The target was a bacterial GatB/YqeY domain-containing protein.

Target sequence: MSLQSKISEDVKNALRNQEKLKLSVLRMLLASIKNRIIELKNKELPDEQIVAVIGSEIKKRRDAVYEFEKVGRQDAADAEKDEISILMDYMPAQLTEDQIISLIDNTISELSIESIKDLGKLMKSLMPKTRGKADGALVSKLVRKKLDNL

Starting binder, the first template: NEAESFLEAIDEFYDFLDFSGAGSRETRRLFFELFREMIDKLREDGEISDREANALKRELKRKKRKFEAEAEEDLRRYLRRRDDD

Predicted starting complex, target first:
Amino acid sequence: MSLQSKISEDVKNALRNQEKLKLSVLRMLLASIKNRIIELKNKELPDEQIVAVIGSEIKKRRDAVYEFEKVGRQDAADAEKDEISILMDYMPAQLTEDQIISLIDNTISELSIESIKDLGKLMKSLMPKTRGKADGALVSKLVRKKLDNL
Amino acid sequence: NEAESFLEAIDEFYDFLDFSGAGSRETRRLFFELFREMIDKLREDGEISDREANALKRELKRKKRKFEAEAEEDLRRYLRRRDDD
């Protein structure tokens, strides 16, 4: 079963089970998927492109959290976080912080990274390994920490 | 040669930010800070001239502004859709 088909089925299940928030989130997600299909003139998207659409929906909600927290609207920020949690269920298994650290350490060792001037080499190798599996802010913070301690 | 590696890393960075939501505001800020530090280190080590460092910083700033503008429009559209209940 494709990821797109699973999402469509889960919309029907959310409606039957009266899961109002999940239904709302998944309907917005399906609308975004349908817009991408129209752009590409396809009947369905491959799962990788579905993950990219989900990622875009998460990014927008993370940006909303930042803006709401900045102006003290914690109730609105928390609502966006709840929606992020729903969307994350459809993403590939996420790397733990320890797994991200191990990837960074291994990449630094494999490429003989010596300082921040090797950042291009580091990121070029690291990014495909973390794509869709890790929060970019966490990856960035851990990379900075590792490069500072070289 | 390191300037070429920097430009390649920027292109990989944009591809990563477009994929899977890694391009949140905090992610963008932290990545662009890292690349700025890379430029400074290359200049300090004499691997690029001051002129080359300034050109790379202008390019980095231009790419950051372009991506931020796109992300701000996406957020604005998202918030509008939410309010259209």

All structures and binding outcomes here were predicted, not measured.

The first mutant, Glu12 to Trp, Arg25 to Asn, Thr27 to Met and Lys41 to Glu, was predicted to bind more loosely than the template. Met27 reached target Met127 but lacked the hydrogen bond Thr27 had made to the target's Ala137 backbone. The shorter Asn25 gave up target Tyr66 and added a hydrogen bond to Asp63, while Trp12 and Glu41 kept their predecessors' partners.

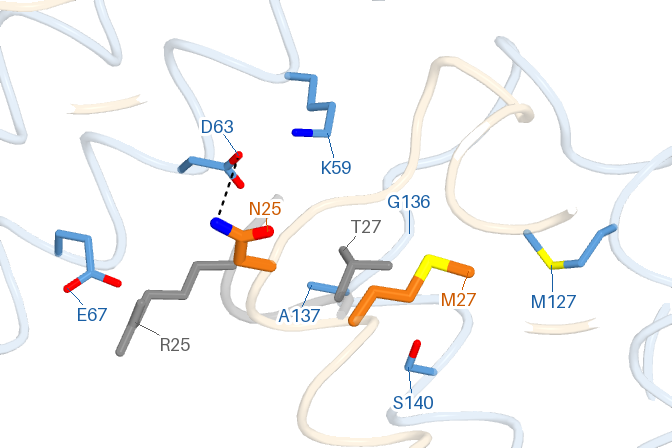
Thr27 to Met and Arg25 to Asn, old side chains gray and new orange, with target residues including Asp63, Met127 and Ala137 in blue. Each close-up shows one of several predicted models, with close polar atoms joined by dashes; the text follows the consensus of the predictions, so the two can differ.

With Arg28 to Lys, Phe31 to Leu, Leu34 to Pro and Leu42 to Ile, modelled binding seemed about as strong as the template's. The salt bridge from position 28 to target Asp63 disappeared, positions 31 and 42 disengaged, and Pro34 retained only target Arg144. These losses left the unchanged outcome unexplained.

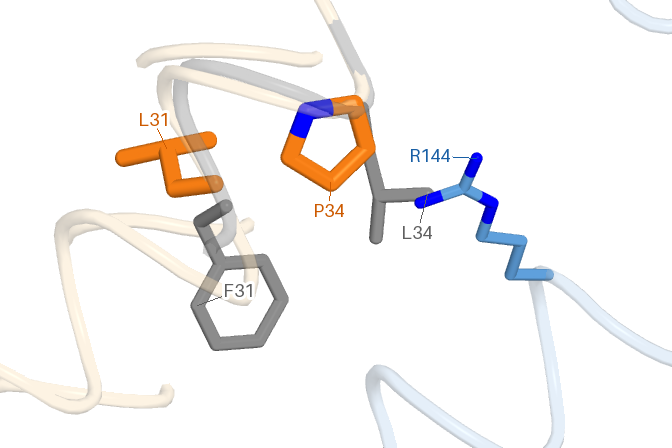
Leu34 to Pro and Phe31 to Leu, with target Arg144.

Once Phe19 to Leu and Leu30 to Met were made, the predicted interaction weakened. Leu19, in the first helix, lost the ring's contacts with target Glu48, Ala52 and Arg131. Met30, in the second, still lay against target Ser140 and Lys141 but left Ala137.

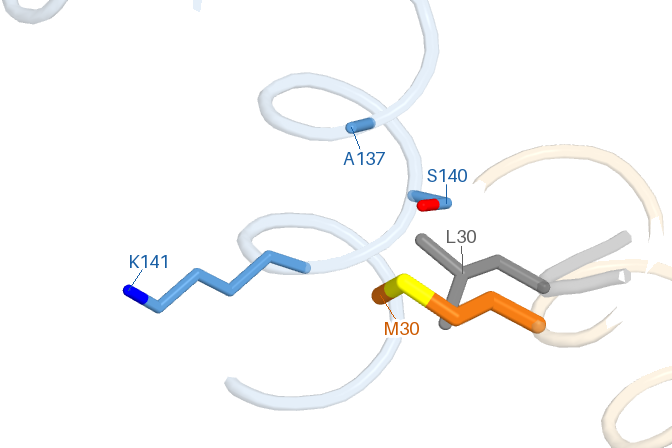
Leu30 to Met, with target Ala137, Ser140 and Lys141.

Phe16 to Tyr, Gly23 to Leu, Glu37 to Arg and Met38 to Glu came together, and the computed outcome was a decline. Arg37 put a positive charge beside target Arg144, replacing a salt bridge with probable repulsion. Glu38 kept target Ile116 but lost the methionine's contacts with Lys117 and Leu119, and the binder shifted.

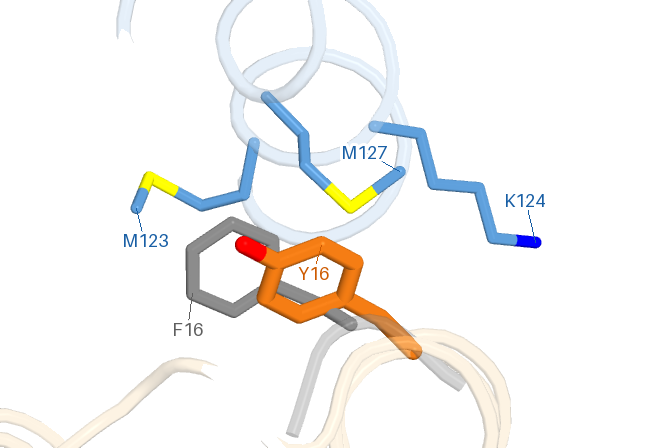
Phe16 to Tyr, with target Met123, Lys124 and Met127.

As for Glu8 to Asp with Glu26 to Tyr, this mutant was expected to bind much like the template. The respective salt bridges to target Lys124 and Lys141 were lost, although a new one between binder Arg25 and target Glu67 may have compensated.

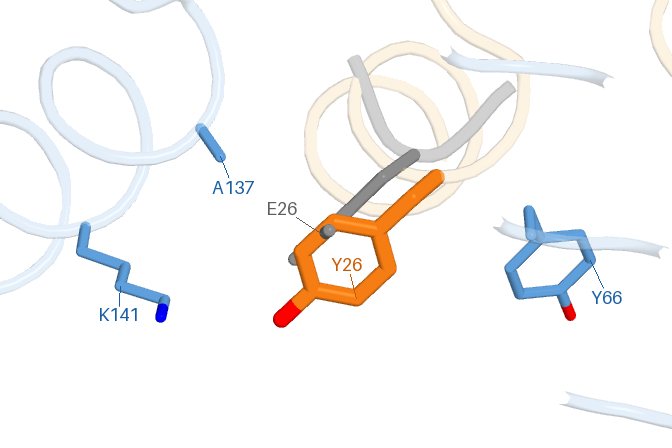
Glu26 to Tyr, with target Tyr66, Ala137 and Lys141.

The mutant with Arg25 to Lys, Leu42 to His, Glu72 to Arg and Asp85 to Gln appeared in the prediction to bind more strongly, and became the template. His42 rested against target Lys117 as leucine had, but its polar ring also hydrogen-bonded to that residue's backbone. Gln85 newly reached target Met28, Lys25 preserved the contacts with target Asp63 and Tyr66, and Arg72 had no lasting partner. No substitution could be credited alone.

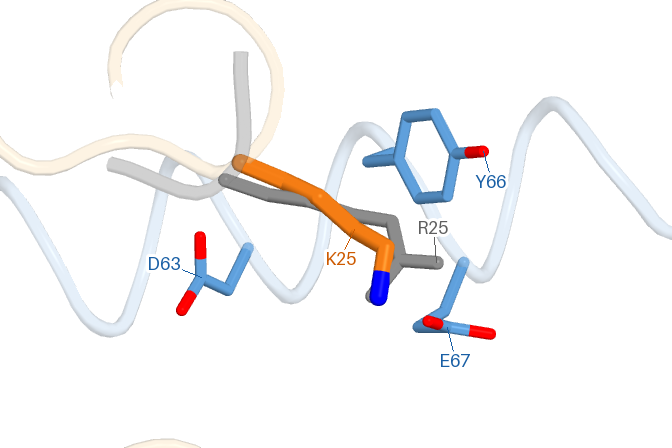
Arg25 to Lys, with target Asp63, Tyr66 and Glu67.

Once Gly23 to Val and Tyr78 to Thr were introduced, the modelled interaction was undermined. Tyr78, in the third helix, had lain against target Met28, Lys60 and Arg61 and hydrogen-bonded to Glu80, whereas the small threonine reached only target Ala64. Loop position 23 merely grazed the target either way, so the missing ring was the likelier cause.

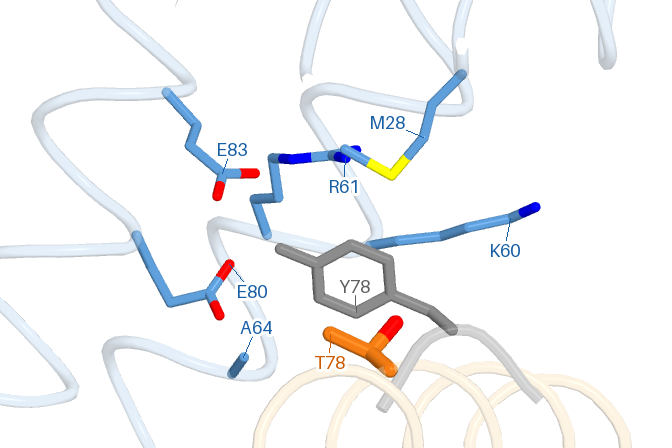
Tyr78 to Thr, with target Met28, Lys60, Arg61, Ala64 and Glu80.

The binder next received Lys25 to Tyr and Arg81 to Gln, with essentially no change in predicted binding. Tyr25 still touched target Tyr66 and bonded to target Asp63 through its own backbone, which needs no particular side chain. Gln81 removed a positive charge near target Lys60 but only brushed Met28.

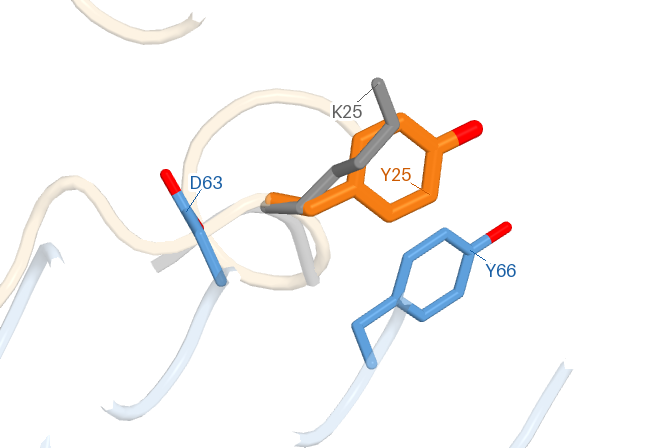
Lys25 to Tyr, with target Asp63 and Tyr66.

For Glu26 to Asp, Leu34 to Arg, Glu37 to Asp and Asp45 to Thr, the prediction was far looser binding. Positions 26, 37 and 45 lost their salt bridges to target Lys141, Arg144 and Lys117, perhaps because the aspartates were too short and threonine uncharged. Arg34 left target Leu119 and Arg144 for Ile116, Leu147 and Asp148, and the binder settled differently.

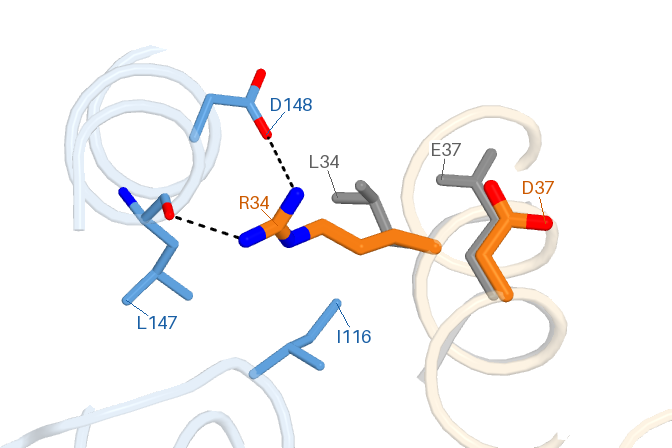
Leu34 to Arg and Glu37 to Asp, with target Ile116, Leu147 and Asp148.

The mutant combining Phe19 to Glu, Lys25 to Tyr, Thr27 to Asn and Leu34 to Phe seemed, as modelled, to bind far less strongly. Glu19 formed a salt bridge with target Arg131, but Tyr25 and Asn27 lacked the earlier hydrogen bonds to target Asp63 and Ala137. The bulkier Phe34 exchanged target Leu119 for Ile116, and nearby binder Leu30 lost packing, suggesting a poorly seated second helix.

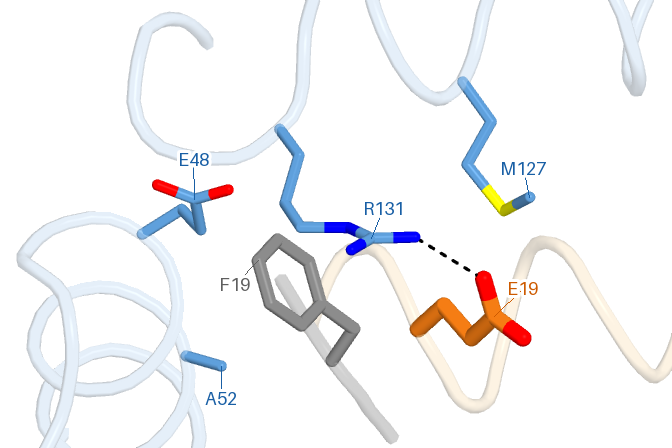
Phe19 to Glu, with target Glu48, Ala52, Met127 and Arg131.

Once Thr27 to Glu and Phe31 to Ser were made, the computed interaction strengthened, and both entered the template. Glu27 lay against target Gly136 and Ala137 without threonine's hydrogen bond, and Ser31 gave up the ring's contact with target Met123. The benefit may have arisen elsewhere, as binder Glu12 gained a salt bridge to target Lys124 and the backbones of binder Gly21 and target Ser56 became hydrogen-bonded.

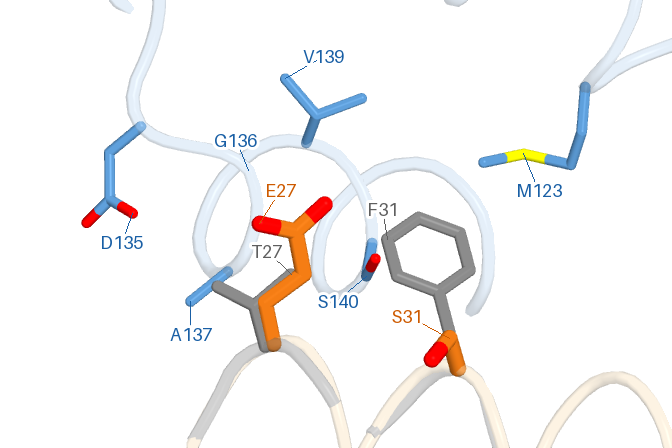
Thr27 to Glu and Phe31 to Ser, with target Met123, Gly136, Ala137 and Ser140.

Phe67 to Asn and Asp74 to Glu were placed in the third helix, and predicted binding declined. The longer Glu74 kept target Lys60 and added a salt bridge to Lys59, which binder Phe67 had only grazed. However, binder Glu12 lost its salt bridge, and binder Phe13 and Phe16 left target Met127 and Arg131, possibly outweighing that gain.

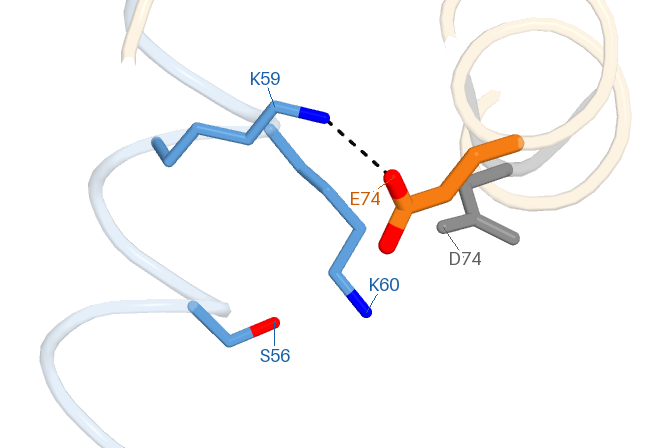
Asp74 to Glu, with target Ser56, Lys59 and Lys60.

With Glu26 to Ala, Leu34 to Met, Glu47 to Gly and Arg82 to Tyr, the binder was expected to hold the target more loosely. Removing the glutamates cost salt bridges to target Lys141 and Lys117, and Met34 traded target Leu119 for Ser140. Tyr82 touched target Phe68 and replaced a salt bridge to Glu80 with a hydrogen bond. The binder also moved on the target.

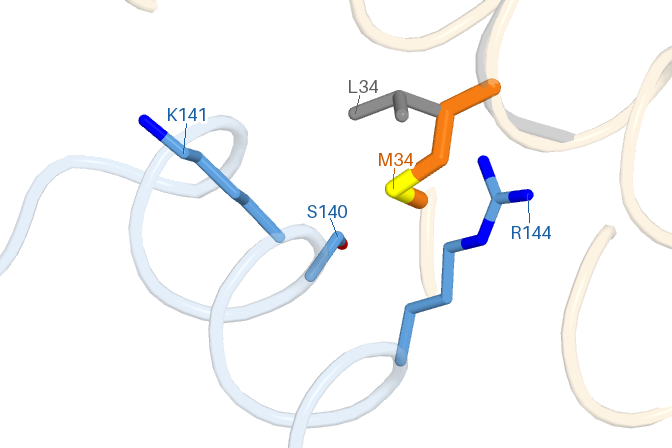
Leu34 to Met, with target Ser140, Lys141 and Arg144.

The Leu7 to Asp mutant seemed from the prediction to bind less strongly than the template. Neither residue made lasting contact with the target, so the effect was presumably indirect. Aspartate is a poor helix former and may have unsettled the first helix, where Phe13 lost target Met127 and Phe16 lost target Arg131.

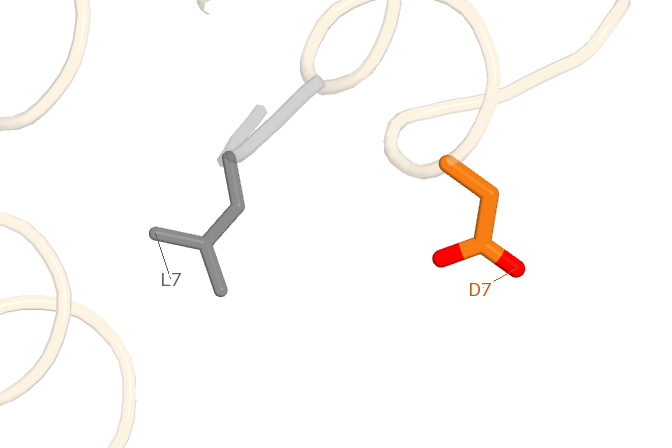
Leu7 to Asp, with no target residue near enough to draw.

Once Phe19 to Gln was made, the predicted interaction was strengthened, and this mutant became the template. The ring had rested on target Arg131, whereas glutamine only skimmed Arg131 and Ala52, and binder Phe13 gained contact with target Met123. A neutral polar residue may suit this partly charged edge, though the earlier leucine and glutamate were never tried alone.

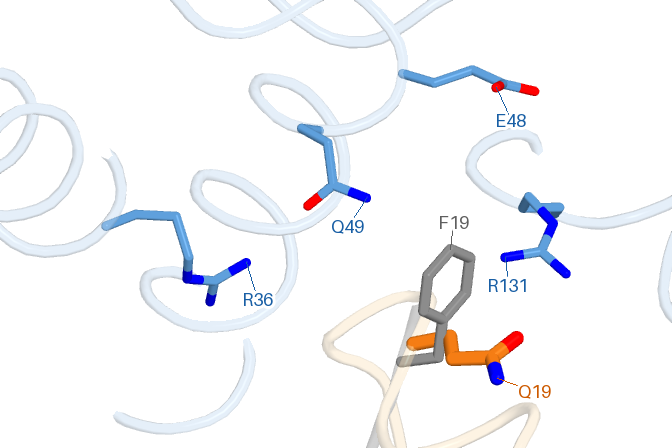
Phe19 to Gln, with target Arg36, Glu48, Gln49 and Arg131.

A single substitution, Tyr78 to Lys, brought a large decline in computed binding. Lysine formed a salt bridge with target Glu80 but lost the tyrosine's hydrogen bonds and its packing against target Met28 and Lys60. It also brought positive charge close to target Arg61. Together with the threonine result, this suggested that the site favored a broad, uncharged ring bearing a hydroxyl.

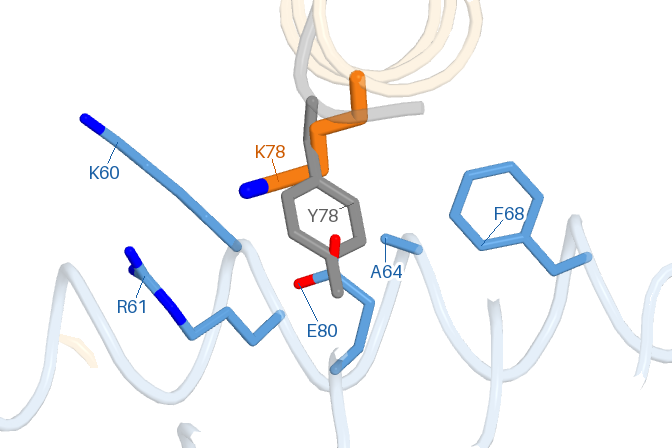
Tyr78 to Lys, with target Lys60, Arg61, Ala64, Phe68 and Glu80.

As for Phe16 to Tyr, Glu27 to Asp, Glu47 to Val and Asp74 to Asn, this mutant was predicted to bind far more loosely. Tyr16 kept target Met127 and Arg131, but the shorter Asp27 lost target Gly136. Val47 could not form the salt bridge to target Lys117, and Asn74 left target Lys60, so losing acids opposite these lysines plausibly contributed.

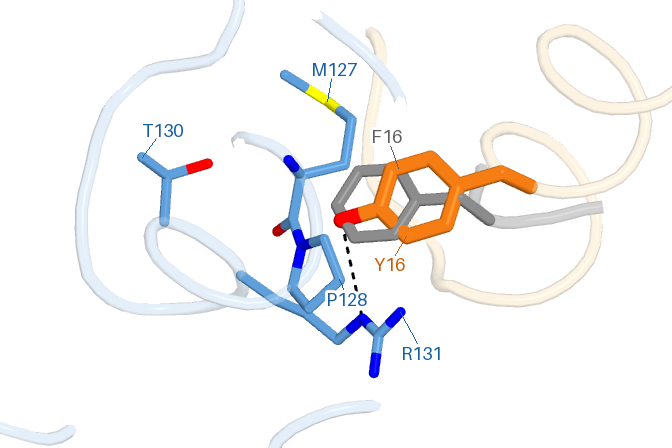
Phe16 to Tyr, with target Met127, Pro128, Thr130 and Arg131.

The best design, predicted to bind far better than the start, carried Phe19 to Gln, Arg25 to Lys, Thr27 to Glu, Phe31 to Ser, Leu42 to His, Glu72 to Arg and Asp85 to Gln.

Final sequence: NEAESFLEAIDEFYDFLDQSGAGSKEERRLSFELFREMIDKHREDGEISDREANALKRELKRKKRKFEAEAREDLRRYLRRRDDQ

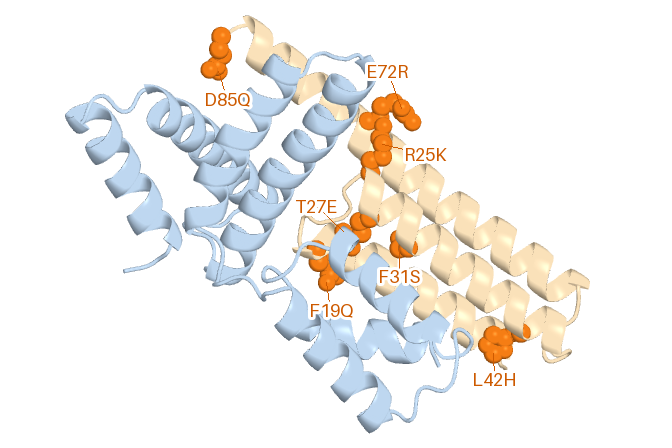
The final complex, target pale blue and binder pale orange, with side chains that differ from the start as orange spheres.

The predictions most clearly favored binder Tyr78, spanning target Met28, Lys60, Arg61 and Glu80, and neutral, polar Gln19 at the edge. Less directly, they favored hydrophobic binder residues against hydrophobic target ones: Phe13 and Phe16 around target Met123 and Met127, and Leu34, Phe35 and Met38 around target Leu119. Acidic binder residues matched the nearby positive charges, with Glu26 facing target Lys141, Glu37 facing Arg144, and Asp45 and Glu47 facing Lys117. Binder Glu27, Ser31 and His42 were favored only as parts of combined substitutions.

The predictions argued against a small or positive residue at binder position 78, and against aspartate in place of Leu7, even outside the interface. Mutants that reversed the charge at position 37, or removed several acidic contacts along the second helix and its following loop, also had weaker predicted binding, and a new salt bridge was no guarantee of improvement.